Side-chain choices for a nanobody against a bacterial thioesterase

This site on a bacterial thioesterase posed a mixed chemical problem. It consisted mostly of loops, with aromatic rings, prolines and alanines lying among an aspartate, a lysine and exposed backbone. A binder had to cover the nonpolar surface without cutting the polar groups off from water or another partner. All structures and binding effects here were computed rather than measured, and they could be mistaken.

Target sequence: MAEYHLVQRVLFQHCDPAGIVFYPRYFEMINATVEQWFADELQYSFAKMHLTEKVGVPTAAIETNFKAPSFLEDRLDFKLQVESIGAKSVNLQLQVSCAAQLRLEAKITLVFVSLQQAVPKSILWPLDLREKFARYQSD

Starting nanobody: EVQLVESGGGLVQPGGSLTLSCAASGFTIDDFNLAWYRQAPGKKRELVAYIFVAGNPWYMKSVKGRFTISRDNAKNSVYLQMNSLRAEDTAVYYCAAHDLLLPLTYWGQGTLVTVSS

Folding the sequences together gives this model.
């Protein structure tokens, strides 16, 4: 079972004046992790999806639980796994840790959509993409 | 006017206890994560305890098990119960409020805690 890791450093732009991560900045870092996972491990970059194929994977839902504050200069390990694979959606689990201490947990639902028309329409995952998702599925 | 006012500091013997209080005025703490920081002479200010809006706390390693942070939204206040005090706990203690809507922090003026025999 594979799991995807992305290390991201907490920069000044992520923090309030006291040097604590301001919570909306986690969502930007989480989304960057998902985007990088698609590009690097699934060979299906957001640029290819949006610019070439006119499809996308908008976030339909996200739940977060904050466990501890993160600090300026922290090196955060964003760990991503696939929880379940639907016909037109995928549920992801994500944990953020620093030096093995859990900082945040998230559950994310992505929906696969066609952008060919003015109103996005959900569509089925290609079989090859479903197989790639399954490599990251926890049991 | 936005204010955080600490009280409860003082001189205490090692092994003793103190309760710090911080009253907010000019805003309500309901949508803030709250914290106690401390600064000893010649040292950098450090985060001691943190309490999320949901009420779950976090503590720095050296105070975990001895200190308890709590919040009372009805009284617009945050507290720090300090037990088993040690000489190294001597510092000025600051209350802080971390805004959830903007990356802003409000600070109190500080209250001195001295742990000495």
């Amino acid at each position: 079972m594979a799991e995807y890791h992305l290390v991201q450093r907490v920069l000044f732009q992520h923090c309030d004046p006291a040097g604590i991560v301001f919570y909306p900045r986690y969502f930007e870092m989480i989304n960057a992790t998902v985007e990088q996972w698609f590009a690097d491990e699934l060979q299906y970059s957001f640029a290819k999806m949006h610019l070439t194929e006119k499809v996308g994977v908008p976030t339909a839902a996200i739940e977060t639980n904050f466990k501890a504050p993160s600090f300026l200069e922290d090196r955060l390990d964003f760990k991503l796994q696939v929880e379940s694979i639907g016909a037109k959606s995928v549920n992801l689990q994500l944990q953020v840790s620093c030096a093995a201490q859990l900082r945040l947990e998230a559950k994310i639902t992505l929906v696969f959509v066609s952008l060919q028309q003015a109103v996005p329409k959900s569509i089925l995952w290609p079989l090859d993409l479903r197989e790639k998702f399954a490599r990251y599925q926890s049991d | 006017e936005v204010q955080l006012v600490e009280s409860g500091g003082g001189l205490v013997q090692p092994g003793g206890s103190l309760t710090l209080s911080c009253a907010a005025s000019g805003f309500t703490i309901d949508d803030f994560n709250l914290a106690w920081y401390r600064q000893a002479p010649g040292k950098k200010r450090e985060l001691v305890a943190y309490i999320f809006v949901a009420g779950n706390p976090w503590y720095m390693k050296s105070v975990k098990g001895r200190f308890t942070i709590s919040r009372d939204n009805a009284k617009n206040s945050v507290y720090l119960q300090m037990n088993s005090l040690r000489a190294e706990d001597t510092a000025v203690y600051y209350c802080a409020a971390h805004d959830l809507l903007l990356p802003l922090t409000y600070w109190g003026q500080g209250t001195l805690v001295t742990v000495s025999s």

Numbering is sequential along each chain, with no antibody scheme applied. In the starting model, the binder's CDR2 covered one stretch of the target: F52 lay against target F66, K67 and A68, N56 hydrogen-bonded to the backbone of target F66, and W58 covered target A68, P69 and F71. Binder Y50 bridged target P69 and I20.

In CDR3, H98 and T105 hydrogen-bonded to target D16, with H98 also touching target I20, while L100 met target Y23 and P103 rested on target D16 and F22. Framework residues L47 and W107 reached target F71 and A18, respectively. Each variant was made from, and compared with, the best design up to that point, called the parent sequence.

The predicted interaction between the target and the W58→D variant suffered badly. The CDR2 tryptophan had spread across target A68, P69 and F71, and with aspartate there was no reliable bound arrangement. A short, charged side chain probably covered little of this nonpolar patch and was costly to strip of water.

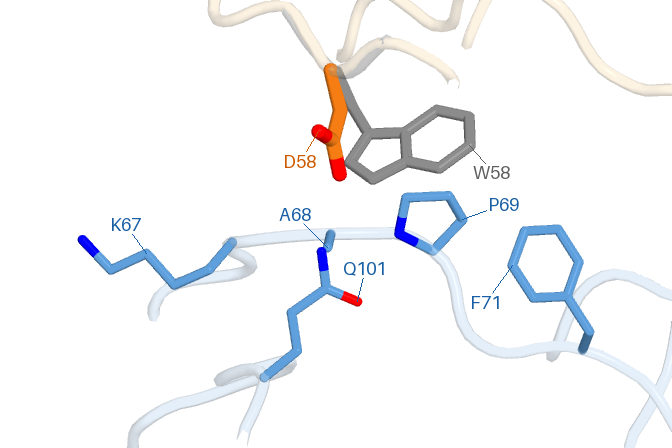
W58→D laid onto the parent's pose, with the old side chain gray, the new one orange, and target K67, A68, P69, F71 and Q101 blue. These views use one predicted model apiece and draw its polar contacts as dashes; the discussion ignores those that don't recur across predictions.

P103→M on the binder sent predicted binding far below that of the parent sequence. Proline had sat against target D16 and F22, whereas the methionine variant could not be placed with confidence. Both residues are nonpolar, so proline's compact shape or its restraint on the CDR3 backbone may have been what mattered.

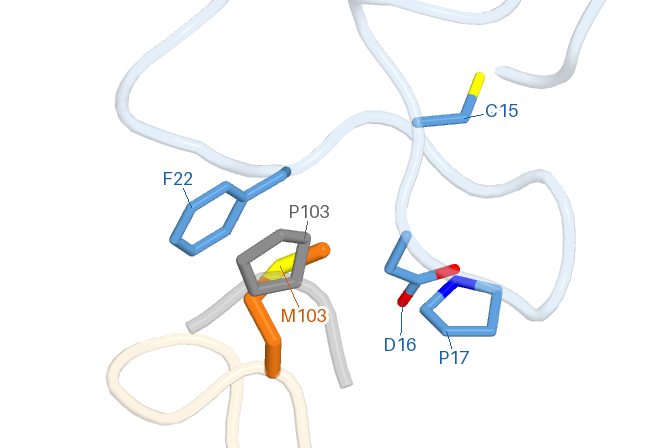
P103→M beside target C15, D16, P17 and F22.

Incorporating L100→W was predicted to reduce affinity sharply. Leucine had leaned on Y23, in a helix of the target, and tryptophan left the complex poorly defined. The much larger indole may have needed more room than this spot offered.

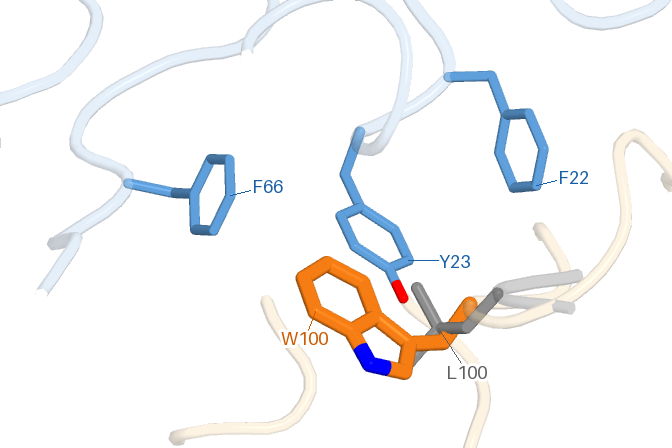
L100→W with target F22, Y23 and F66.

The modelled interaction with the N56→M variant suffered heavily. Asparagine had hydrogen-bonded to the backbone of target F66, and no trustworthy pose emerged with methionine. An exposed backbone group suits a polar partner at the right distance, and losing the amide plausibly removed an anchor for CDR2.

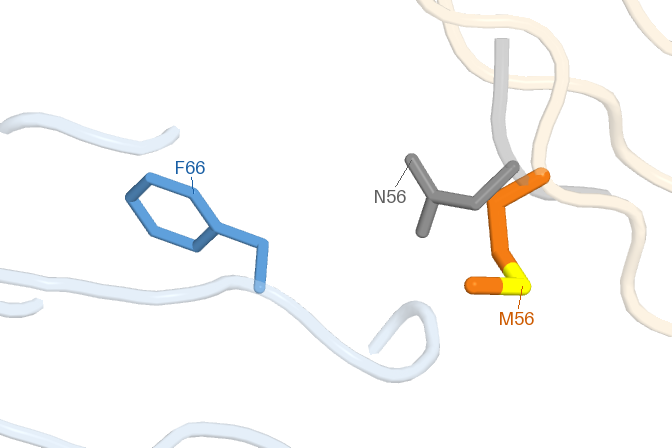
N56→M next to target F66.

With L102→E on the binder, predicted binding went up, and this variant became the parent sequence. Both leucine and glutamate only grazed target F22, and elsewhere binder W107 lost its contact with target A18, so the contacts did not explain the gain. Glutamate may simply have suited a CDR3 position that lay mostly outside the interface.

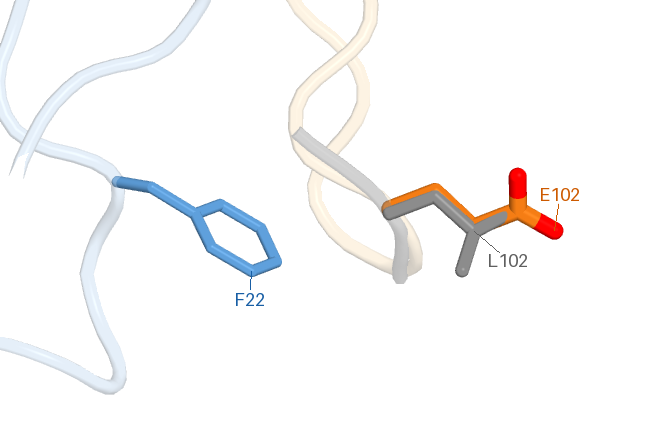
L102→E shown with target F22.

Incorporating L104→A was expected to reduce affinity greatly. The leucine had only brushed target D16 and P17, yet the alanine variant had no dependable pose. Such light contact hardly accounted for the loss. One possibility was that leucine supported the shape of CDR3, a role that target contacts alone would miss.

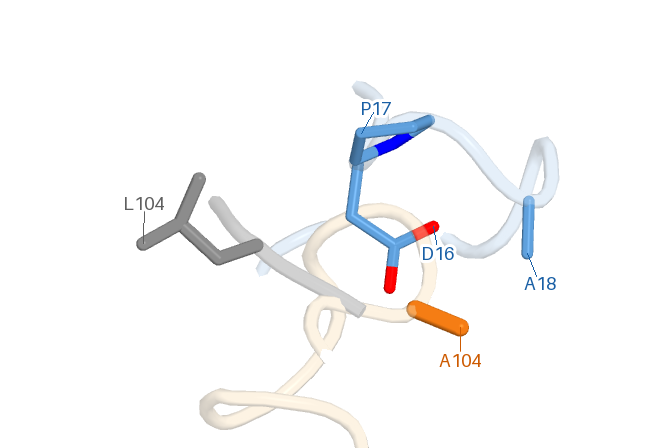
L104→A laid onto the parent's pose, near target D16, P17 and A18.

The computed interaction between the target and the P103→G variant suffered severely. Proline's fit against target D16 and F22 gave way to an uncertain complex. Glycine removes the ring and frees the backbone. Together with the methionine result, this suggested a need for proline's particular geometry, since neither a longer nor a smaller residue could stand in for it.

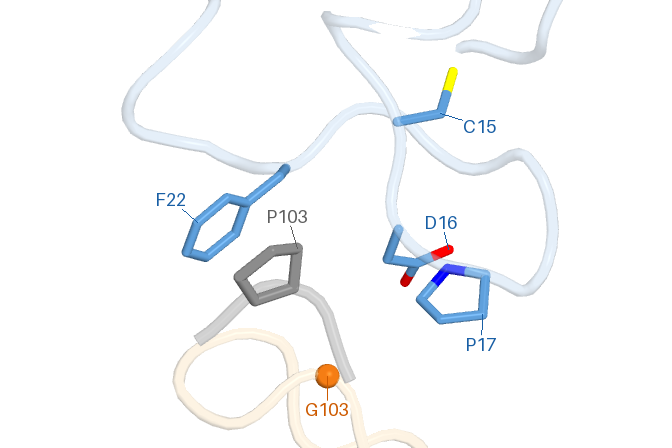
P103→G among target C15, D16, P17 and F22.

L101→E on the binder raised predicted binding and was carried forward alongside L102→E. This position also made only glancing contact with target F22, before and after, while binder W107 regained its contact with target A18. A small resettling of CDR3 might have helped, but that contact was a doubtful explanation, because the previous gain had come with its loss.

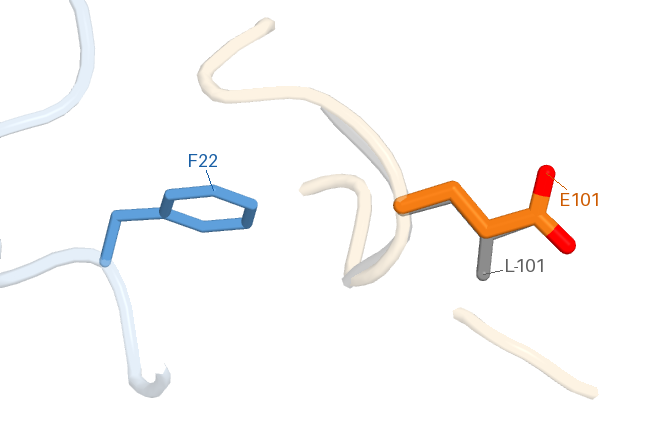
L101→E shown with target F22.

Incorporating F52→Q was predicted to cut affinity steeply. The phenyl ring had lain along target F66, K67 and A68, and the glutamine variant found no convincing placement. A flexible, polar amide was probably a poor substitute for a flat nonpolar face along this stretch.

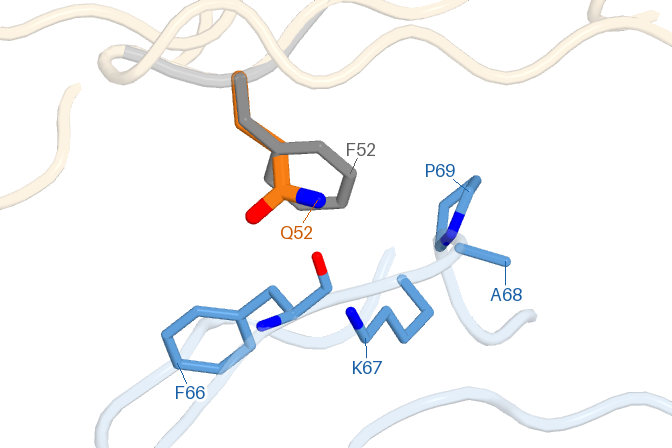
F52→Q laid onto the parent's pose, beside target F66, K67, A68 and P69.

The predicted interaction with the P57→A variant was essentially unaffected, and the mutation was not kept. Proline had just skimmed target K67, and alanine made no consistent target contact. Unlike binder P103, this CDR2 proline seemed to contribute little through either packing or stiffness.

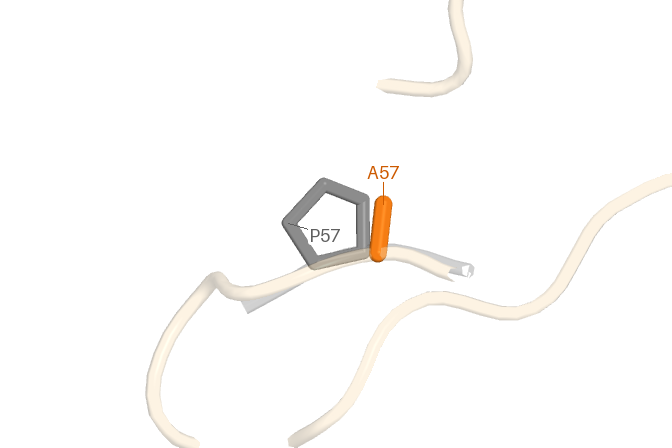
P57→A, with no target residue close enough to be drawn.

With T105→V on the binder, predicted binding rose, and the mutation joined the two glutamates in the parent sequence. Threonine had hydrogen-bonded to target D16, and valine packed against that same residue instead. The two are close in size, with a methyl replacing the hydroxyl. The hydrogen bond perhaps had not repaid the cost of taking that hydroxyl out of water, especially with binder H98 already partnering the aspartate.

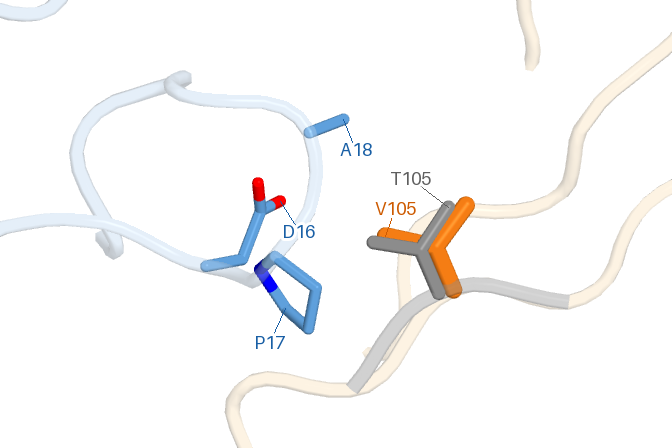
T105→V with target D16, P17 and A18.

The modelled interaction between the target and the W58→E variant suffered. Glutamate kept contact with target A68 and P69, lost target F71 and formed a hydrogen bond to target Q101. The new bond apparently did not compensate for replacing an aromatic face with a charge. Glutamate's extra methylene may have allowed packing that aspartate could not manage, although the two were tried in different parent sequences.

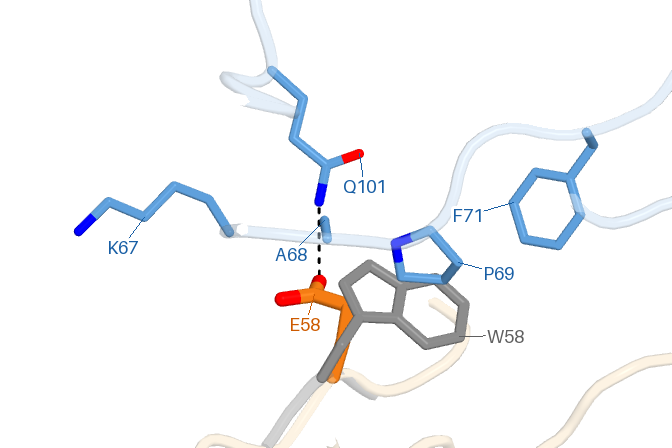
W58→E beside target K67, A68, P69, F71 and Q101.

W58→F on the binder left predicted binding about level with the parent sequence, so tryptophan stayed. Phenylalanine rested on target A68 and P69 and touched target Q101 in place of F71. Since it gave up target F71 without an evident cost, the acidic variants had more likely suffered from their charge or missing ring than from losing that particular contact.

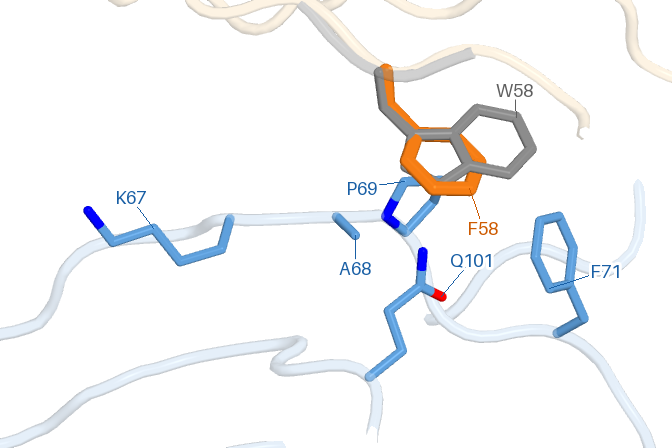
W58→F beside target K67, A68, P69, F71 and Q101.

Incorporating F52→R was expected to lower affinity drastically. Where phenylalanine had covered target F66, K67 and A68, arginine gave no well-defined complex. A positive charge near target K67 could have hurt, but neutral glutamine had also fared very poorly, making loss of the ring the simpler inference.

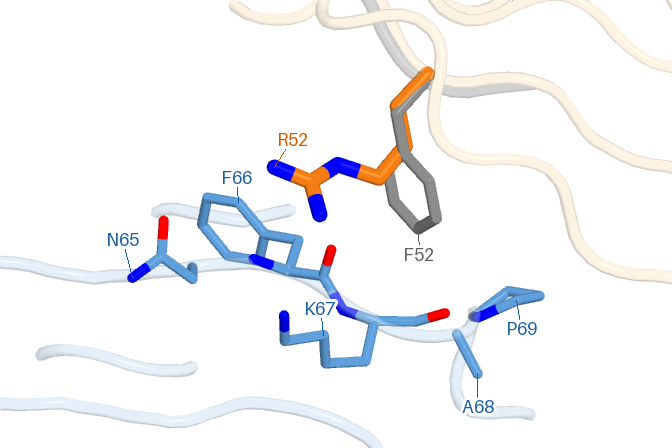
F52→R laid onto the parent's pose, with target N65, F66, K67, A68 and P69.

The predicted interaction with the Y50→V variant suffered greatly. In this parent sequence the tyrosine pressed against target P69, which valine scarcely reached. Aromatic rings often stack well on proline, and the short, branched replacement probably left a gap.

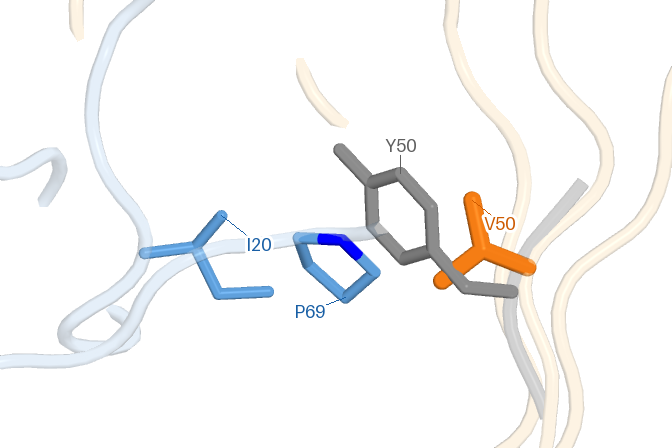
Y50→V near target I20 and P69.

F52→L on the binder brought predicted binding far down. Leucine preserved the nonpolar character that had faced target F66, K67 and A68, but still yielded no credible pose. With polar, charged and aliphatic replacements all strongly disfavored, the position appeared to need the flat shape and reach of the phenyl ring.

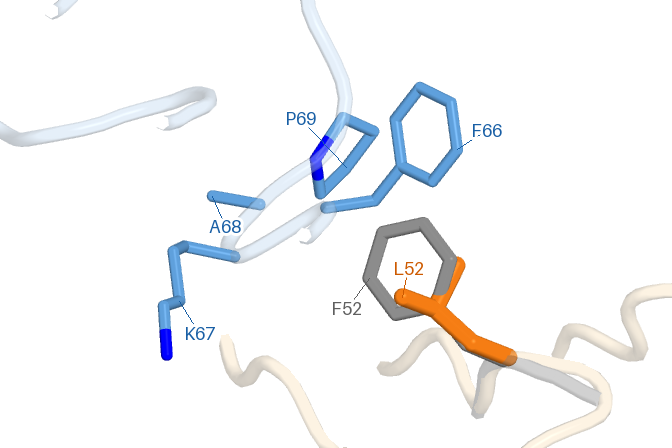
F52→L laid onto the parent's pose, alongside target F66, K67, A68 and P69.

Incorporating L100→F was predicted to reduce affinity. Phenylalanine contacted target Y23 just as leucine had, so no lost partner explained the decline. Given the larger penalty for tryptophan in an earlier parent sequence, the spot seemed to fit a moderate aliphatic side chain better than a rigid ring.

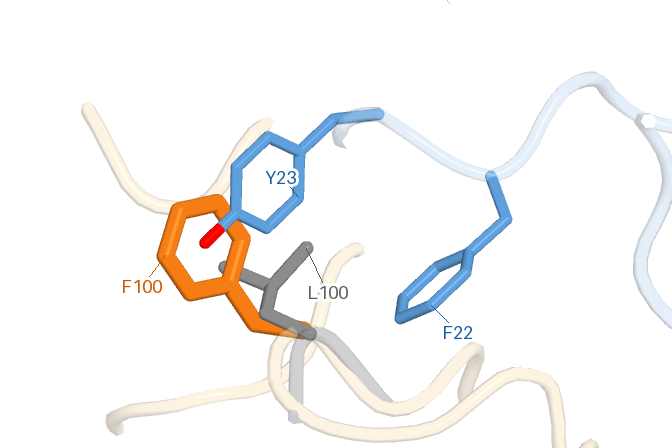
L100→F with target F22 and Y23.

The computed interaction between the target and the H98→I variant suffered badly. Histidine had both hydrogen-bonded to target D16 and leaned on target I20, and the isoleucine variant could not be positioned reliably. Isoleucine could offer only the nonpolar half of that job. With valine already at binder position 105, the target aspartate may have been covered without any polar partner.

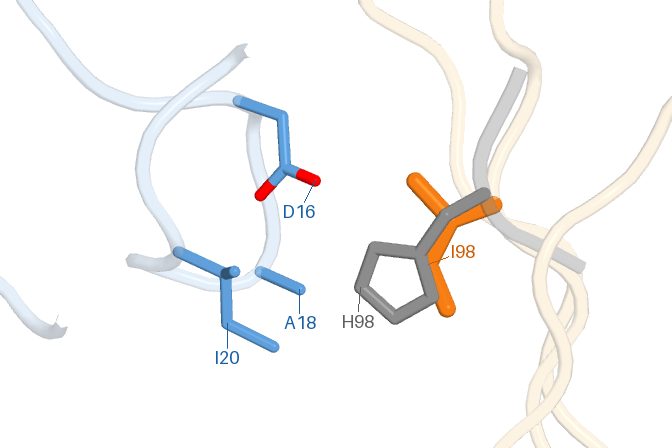
H98→I near target D16, A18 and I20.

The best design overall was L101→E + L102→E + T105→V. It was predicted to bind far better than the starting nanobody, and its interface was modelled with confidence.

Final sequence: EVQLVESGGGLVQPGGSLTLSCAASGFTIDDFNLAWYRQAPGKKRELVAYIFVAGNPWYMKSVKGRFTISRDNAKNSVYLQMNSLRAEDTAVYYCAAHDLEEPLVYWGQGTLVTVSS

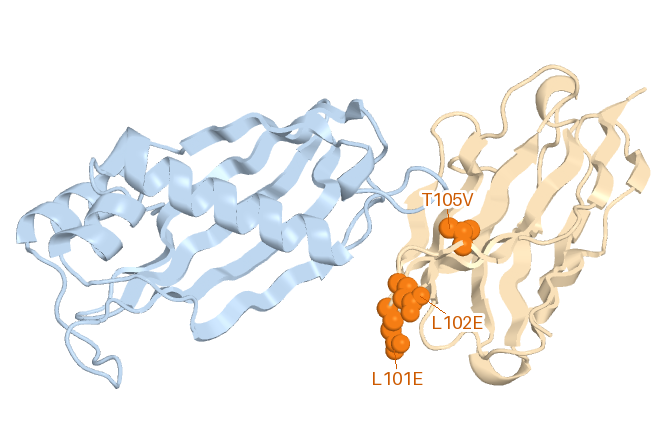
The whole final complex, with the target pale blue, the binder pale orange and the side chains that differ from the start as orange spheres.

Along the target stretch from F66 to F71, the predictions favored aromatic cover with a polar anchor. On the binder, that meant tyrosine at 50 against target P69, phenylalanine at 52 along target F66 to A68, tryptophan or phenylalanine at 58 over target A68 and P69, and asparagine at 56 for the backbone hydrogen bond. Framework L47 added packing on target P69 and F71, as W107 did on target A18.

Around target D16, they favored binder H98 as the hydrogen-bond partner, with compact, nonpolar P103 and V105 alongside. Leucine was preferred at binder position 100, facing target Y23, and at 104, despite its light contact. Glutamate was favored over leucine at the peripheral binder positions 101 and 102, while 57 accepted proline or alanine. The changes to avoid on the binder, according to these predictions, were acids at 58, loss of the rings at 50, 52 or 103, aromatic bulk at 100, trimming 104 to alanine, and nonpolar replacements for N56 or H98.